Nanobody design against a Sphingomonas DUF2147 domain-containing protein

Target: MRFLVLAASLVTAPALGQEAPAQPCARFAAFAPTKAPDLQGLWDFVMDAGPQLSRGYMAIGPIDGGWAGSLTPYSNNSLAIRSVTVDGTAVKLVVASREADVTFTGQLVEGGTMMCGTVAYHGGRIFPMIARHRPHLVYRPAG

Starting nanobody, numbered sequentially along the chain: QVQLVESGGGLVQPGRSLRLSCAASGYDFSFFQMAWYRQAPGKQRELVASIFNDKFPEYADSVKGRFTISRDNGKNTVYLQMNSLKPEDTAVYYCNVGGTDYWGQGTQVTVSS

Co-folded model of the target and the binder:
Amino acid sequence: MRFLVLAASLVTAPALGQEAPAQPCARFAAFAPTKAPDLQGLWDFVMDAGPQLSRGYMAIGPIDGGWAGSLTPYSNNSLAIRSVTVDGTAVKLVVASREADVTFTGQLVEGGTMMCGTVAYHGGRIFPMIARHRPHLVYRPAG
Amino acid sequence: QVQLVESGGGLVQPGRSLRLSCAASGYDFSFFQMAWYRQAPGKQRELVASIFNDKFPEYADSVKGRFTISRDNGKNTVYLQMNSLKPEDTAVYYCNVGGTDYWGQGTQVTVSS
Repeated sequence: MRFLVLAASLVTAPALGQEAPAQPCARFAAFAPTKAPDLQGLWDFVMDAGPQLSRGYMAIGPIDGGWAGSLTPYSNNSLAIRSVTVDGTAVKLVVASREADVTFTGQLVEGGTMMCGTVAYHGGRIFPMIARHRPHLVYRPAG
Repeated sequence: QVQLVESGGGLVQPGRSLRLSCAASGYDFSFFQMAWYRQAPGKQRELVASIFNDKFPEYADSVKGRFTISRDNGKNTVYLQMNSLKPEDTAVYYCNVGGTDYWGQGTQVTVSS
């Protein structure tokens, strides 16, 4: 019986030349939803921005029949998430920055508990990113 | 349906203070960055302040040290405390769900002697 040892790295560092991204999500279990996924809650993300990782969280909630929210890197101020769209397993996040929008494109994997894909920055640089839905989180308004 | 209702604007003398409020409904307020913008006659709408949580608000350079943004997630309300008001602060002030096209109708602030 062979044990499959998964690599510790969750994301591949960007290569020089910024070529088309590999298939970074093949290592995760495919997700086959039978109804529209519920994105509400907190998602912990890791983005591979070259020499170092960017970590933080997203707060995603329903608004006017769609999804939006905020993205907070641990090392910086929060950014608005203008929209989150889901089509089957395909996921797109549009994040406001001071200069131009930044787009995540990816898919839901691992039973819908993870997002895996790439972030496209202005200037054409592309970084792998994953996010994991926090289980059992019941958010409450601060009093 | 998303609704934002601003209040607290008015006419005040230079050096005085006003506190703006924006009551939000129709969405889960605590998940969203909230912002105040202003628009003076003949000018583009500009960001004044934004907040997601109390620890890291952001401000336009022209209002730093005079204005304070805060929020109460229990009341679904965002505030703008405006101290040491100047004539150049005269504008319509708008509440915004950060990053979205959801805006209040605005509240007028006029600073003049």

All structures and outcomes here are computed predictions, and none has been checked by experiment.

1. The substitutions are serine 30 to aspartate in CDR1 and glycine 99 to threonine in CDR3. Ser30 rests against target Tyr139, while the Gly99 backbone hydrogen-bonds to target Arg82. The variant comes out far behind the starting baseline in the prediction. It has no reliable pose, so contacts cannot say which substitution is responsible.

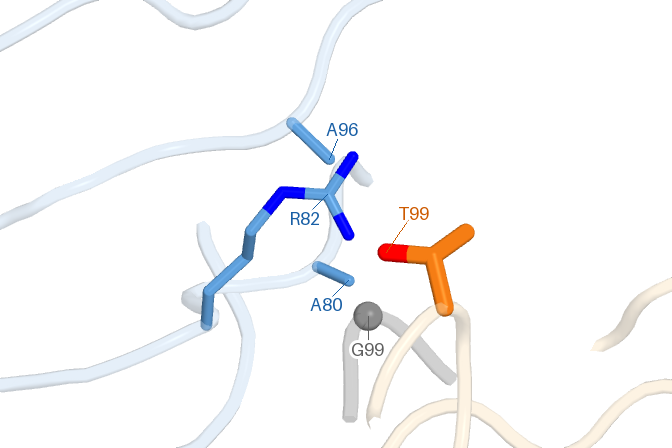
Glycine 99 to threonine, overlaid on the earlier pose near target Ala80, Arg82 and Ala96, with the old side chain gray, the new one orange and target residues blue. In every panel, a dashed line is a polar contact in that particular model; some don't hold up in repeat predictions, and the text doesn't count them.

2. In CDR1, tyrosine 27 goes to threonine, aspartate 28 to leucine and phenylalanine 31 to leucine. Tyr27 contacts target Ile63, Asp28 grazes target Gln40 and Pro62, and Phe31 covers the target patch around Gly41 and Ala59 to Gly61. By the model, this design is much less likely to bind. Its placement is uncertain, and losing two aromatic rings together may remove too much contact surface.

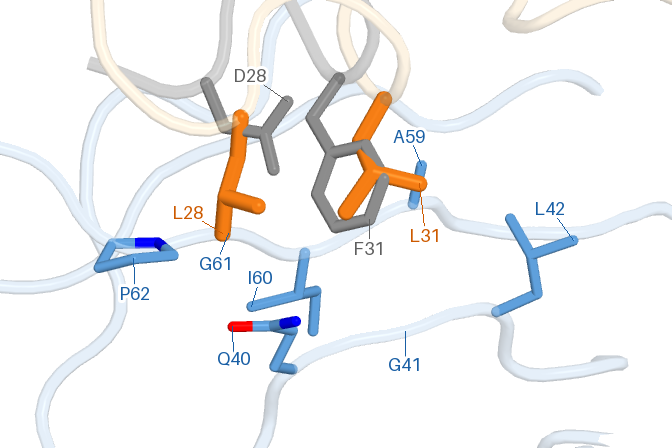
Phenylalanine 31 to leucine and aspartate 28 to leucine, with target Gln40 to Leu42 and Ala59 to Pro62.

3. This step changes glutamine 33 to alanine in CDR1 and aspartate 101 to glycine in CDR3. Gln33 hydrogen-bonds to target Ser78, while Asp101 has no lasting target contact. The pair is predicted to weaken binding greatly. No dependable pose emerges. Alanine may be too short to reach Ser78, or the glycine may loosen CDR3.

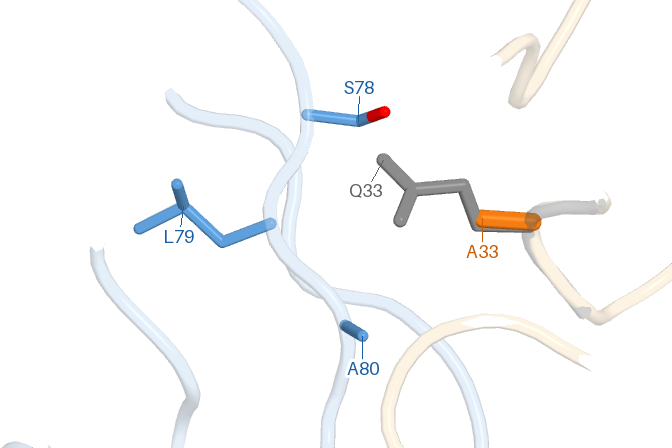
Glutamine 33 to alanine, overlaid on the earlier pose beside target Ser78, Leu79 and Ala80.

4. The CDR1 substitutions are tyrosine 27 to isoleucine and phenylalanine 32 to leucine. Both rings lie against target Ile63, and Phe32 also covers target Gly61, Ala68 and Gly69. The prediction puts the variant far behind. The model cannot place it with confidence, perhaps because branched side chains cover this patch less well than flat rings.

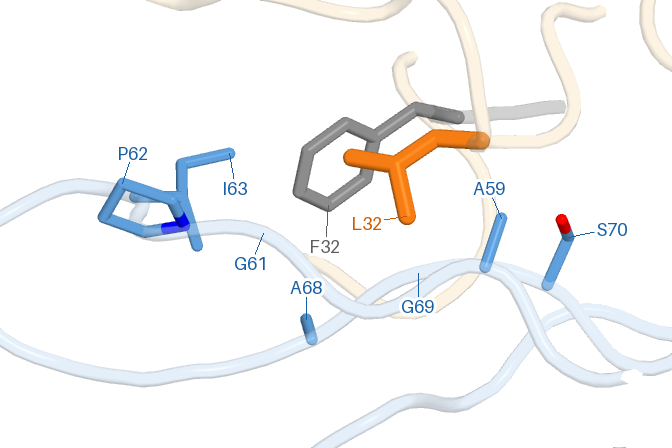
Phenylalanine 32 to leucine, overlaid on the earlier pose near target Gly61, Ile63, Ala68 and Gly69.

5. Here serine 30 goes to arginine and phenylalanine 32 to serine, replacing the residues against target Tyr139 and the target's Ile63 patch, respectively. Predicted binding weakens sharply. Again there is no trustworthy pose. A small polar serine probably leaves hydrophobic surface uncovered, though the arginine could also contribute.

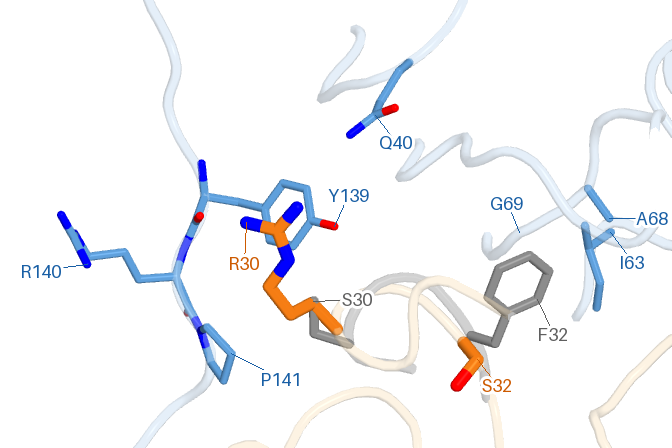
Phenylalanine 32 to serine and serine 30 to arginine, overlaid on the earlier pose near target Ile63, Ala68 and Tyr139.

6. This step takes tyrosine 27 to phenylalanine and aspartate 28 to methionine. Tyr27 sits on target Ile63, and Asp28 only brushes target Gln40 and Pro62. The design is much more likely to bind, by the model, and becomes the baseline. Phe27 keeps the Ile63 contact, Met28 settles against Gln40 and Pro62, and binder Phe31 trades target Gln40 for Leu42. Replacing a hydroxyl and a charge with nonpolar surface plausibly suits this edge of the site.

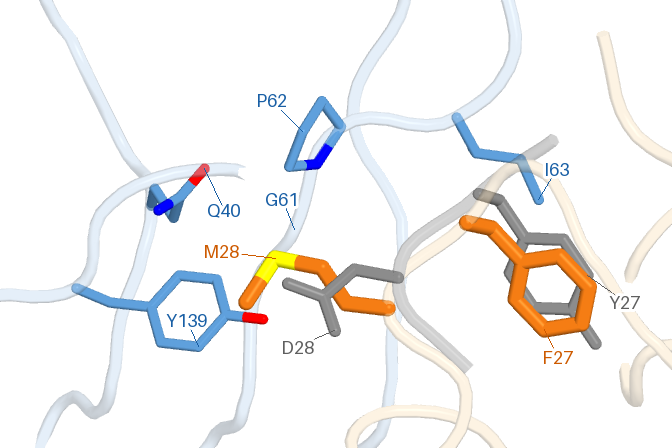
Aspartate 28 to methionine and tyrosine 27 to phenylalanine, with target Gln40, Pro62 and Ile63.

7. The substitutions are phenylalanine 52 to methionine in CDR2, with glycine 99 to phenylalanine and tyrosine 102 to methionine in CDR3. On the target, Phe52 touches Ser70 and Ser78, Gly99 bonds to Arg82, and Tyr102 contacts Ile63 and hydrogen-bonds to Asp64. The variant comes out behind in the prediction. Met52 trades Ser70 for Leu79, and Phe99 lies against target Ala80, Arg82 and Ala96. The hydrogen bonds to Arg82 and Asp64 disappear, and the added packing apparently does not compensate for what is lost.

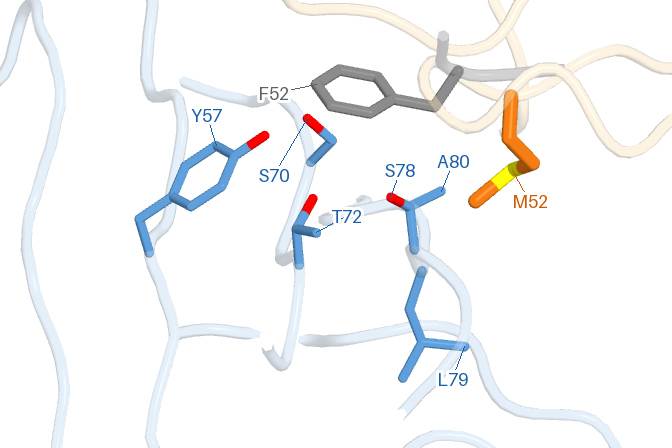
Phenylalanine 52 to methionine, with target Ser70, Ser78 and Leu79.

8. Now phenylalanine 31 goes to isoleucine, phenylalanine 56 to leucine in CDR2, and tyrosine 102 to histidine. On the target, Phe31 spans Gly41, Leu42 and Ala59 to Gly61, Phe56 touches Asn77, and Tyr102 meets Ile63 and Asp64. The set is predicted to strengthen binding and is carried forward. Ile31 covers only Ala59 and Ile60, Leu56 has no steady contact, and His102 keeps its neighbors without the Asp64 hydrogen bond. Those losses do not explain the gain. It may come from a shift in pose that brings binder Phe52 onto target Leu79 and Ala80.

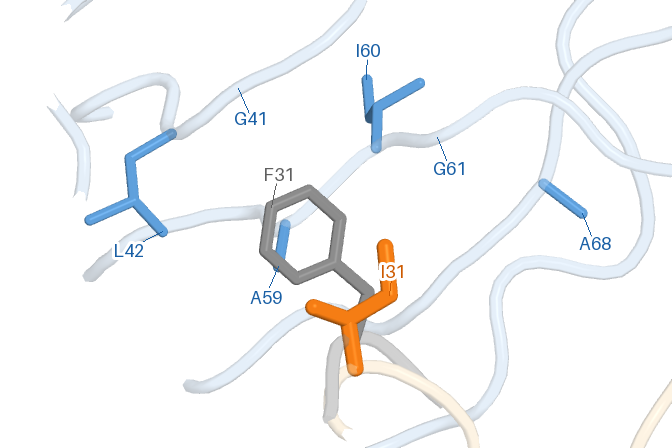
Phenylalanine 31 to isoleucine, with target Gly41, Leu42 and Ala59 to Gly61.

9. This step returns phenylalanine 27 to tyrosine and histidine 102 to tyrosine. Both residues touch target Ile63, and His102 also meets target Asp64. By the model, the result is less likely to bind than the baseline. Tyr102 regains its hydrogen bond to Asp64, while binder Val2 loses touch with that residue. The contacts offer no clear cause, but restoring a hydrogen bond is evidently no guarantee of improvement.

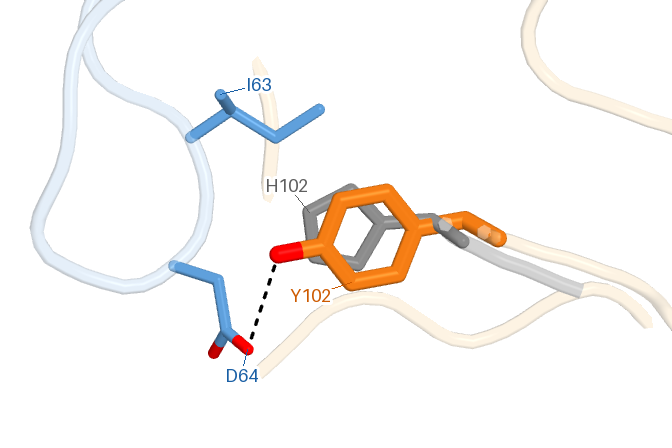
Histidine 102 to tyrosine, with target Ile63 and Asp64.

10. The substitutions are lysine 55 to methionine in CDR2, with valine 97 to isoleucine and glycine 99 to aspartate in CDR3. On the target, Lys55 hydrogen-bonds to the Asn76 backbone and touches Asn77, Val97 grazes Ile63, and Gly99 bonds to Arg82. This variant lands far behind in the prediction. Asp99 keeps the backbone bond and adds a salt bridge to Arg82, Ile97 remains marginal, and Met55 loses the lysine's contacts. That loss, or the cost of partly burying aspartate, may outweigh the salt bridge.

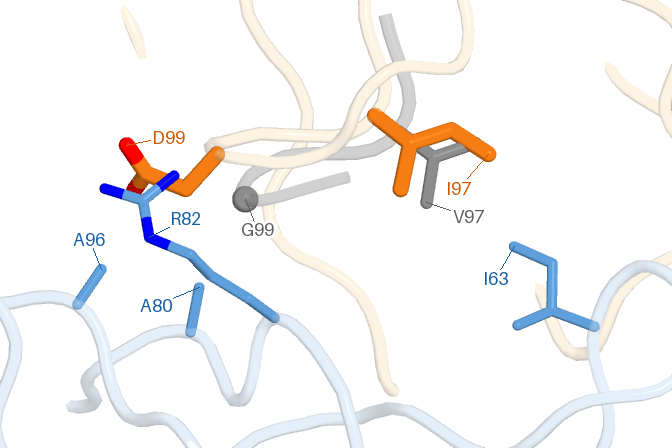
Glycine 99 to aspartate and valine 97 to isoleucine, with target Ile63, Ala80, Arg82 and Ala96.

11. In CDR1, isoleucine 31 goes to phenylalanine and glutamine 33 to leucine. Ile31 sits on target Ala59 and Ile60, and Gln33 now only skims target Ala80. The pair is predicted to strengthen binding, giving a new baseline. Phe31 again reaches target Gly41, Leu42 and Gly61 and forms a backbone-to-backbone hydrogen bond with target Ser70. Leu33 nestles against target Ser70, Ser78 and Leu79. Fuller nonpolar coverage is the likely reason, though the credit cannot be divided.

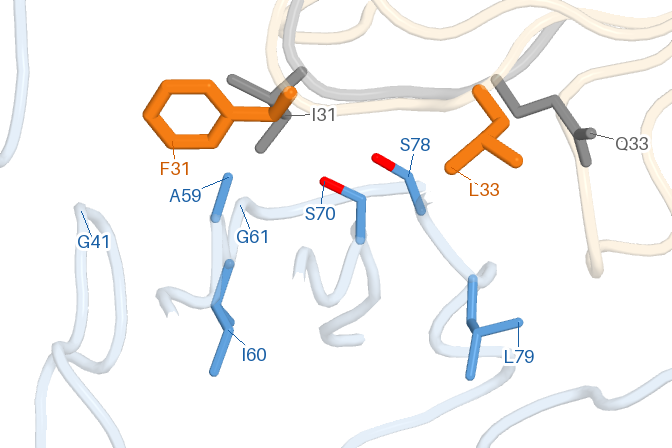
Isoleucine 31 to phenylalanine and glutamine 33 to leucine, with target Gly41, Ala59 to Gly61, Ser70, Ser78 and Leu79.

12. This step changes leucine 33 to asparagine, lysine 55 to phenylalanine and, also in CDR2, glutamate 58 to alanine. On the target, Leu33 contacts Ser70, Ser78 and Leu79, Lys55 brushes Thr72 and Ser78, and Glu58 hydrogen-bonds to Asn77 and pairs with Arg98. Binding becomes far less likely, by the model. Asn33 hydrogen-bonds to Ser78 and Phe55 rests on Thr72, but Ala58 has no stable contact. Losing both the leucine packing and the glutamate's polar links probably costs more than these contacts return.

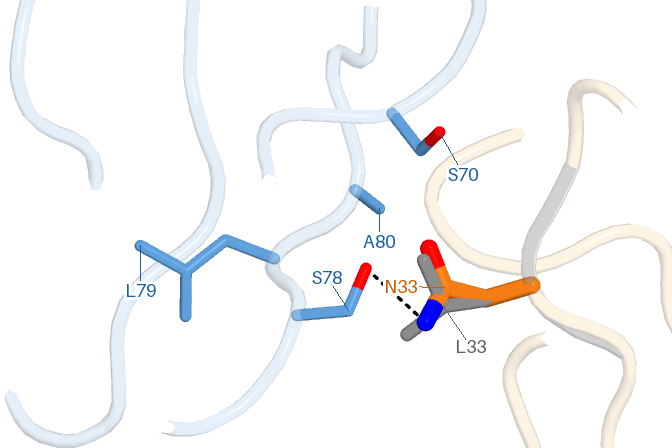
Leucine 33 to asparagine, with target Ser70, Ser78, Leu79 and Ala80.

13. Here phenylalanine 31 goes to tyrosine and threonine 100, in CDR3, to methionine. Phe31 covers the target patch that includes Leu42, while Thr100 lightly touches target Ile63, Ala68 and Arg82. The variant comes out behind in the prediction. Tyr31 loses Leu42, and Met100 packs against Ile63 and Ala68 as binder His102 leaves Ile63. The hydroxyl may suit the nonpolar patch poorly, or methionine may crowd out the histidine.

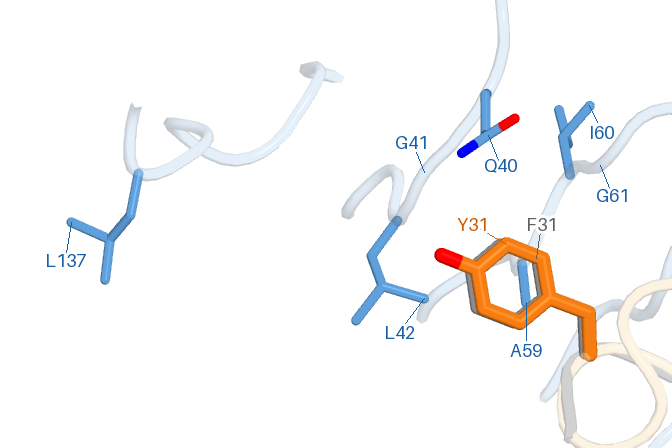
Phenylalanine 31 to tyrosine, with target Gly41, Leu42 and Ala59 to Gly61.

14. The substitutions are phenylalanine 52 to valine and glycine 99 to lysine. Phe52 lies against target Tyr57, Ser70 and Ser78, and Gly99 bonds to target Arg82. They are predicted to weaken binding. Val52 reaches only Ser78, and binder Leu33 slips off Ser70 and Ser78. Lys99 keeps the backbone bond and touches target Ala80 and Ala96. Lost packing and a positive charge near Arg82 are both plausible causes.

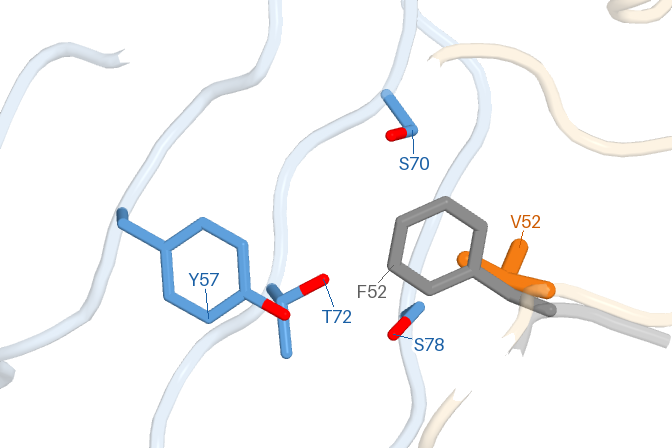
Phenylalanine 52 to valine, with target Tyr57, Ser70 and Ser78.

15. This step takes phenylalanine 31 to lysine and leucine 56 to isoleucine. Phe31 covers target Gly41, Leu42 and Ala59 to Gly61, whereas Leu56 hardly meets target Asn77. The prediction leaves this design far behind. No convincing pose is found. A charge on that nonpolar patch is a likelier cause than the conservative change at 56.

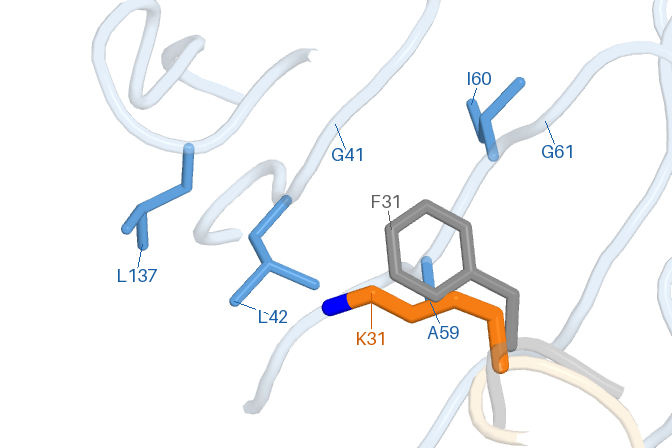
Phenylalanine 31 to lysine, overlaid on the earlier pose near target Gly41, Leu42 and Ala59 to Gly61.

The best design is the baseline from step 11, which carries Phe27, Met28, Leu33, Leu56 and His102. It has a confidently modelled interface and is predicted to bind far better than the start.

Final sequence: QVQLVESGGGLVQPGRSLRLSCAASGFMFSFFLMAWYRQAPGKQRELVASIFNDKLPEYADSVKGRFTISRDNGKNTVYLQMNSLKPEDTAVYYCNVGGTDHWGQGTQVTVSS

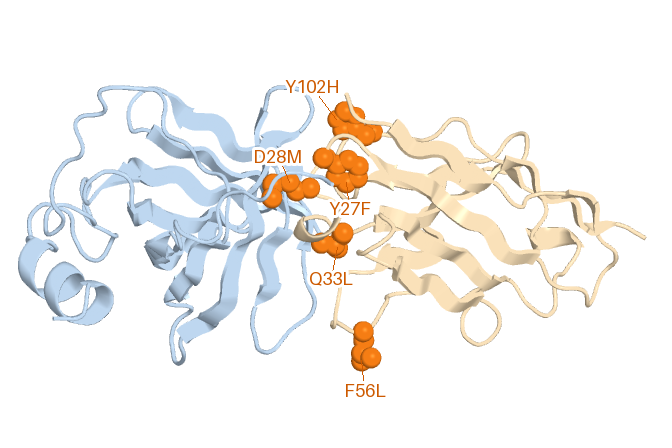
The final complex, with the target pale blue, the nanobody pale orange and side chains that differ from the start as orange spheres.

Against this target, the predictions favor a largely nonpolar CDR1, although every substitution was tested in combination. That means phenylalanine at binder positions 27 and 32 around target Ile63, methionine at 28 by target Gln40, and leucine at 33 against target Ser70, Ser78 and Leu79. Binder position 31 is best served by phenylalanine over target Leu42 and Ala59 to Gly61, though isoleucine can be accommodated.

Beyond CDR1, they favor binder Phe52 against target Tyr57, Glu58 paired with target Arg98, and His102 beside target Ile63 and Asp64. Binder Gly99, bonded through its backbone to target Arg82, is worth keeping, since every variant replacing it falls behind in the prediction. The model argues against removing the rings at binder positions 27, 32 and 52, placing polar or charged groups at 31, and giving up existing contacts for a new hydrogen bond or salt bridge.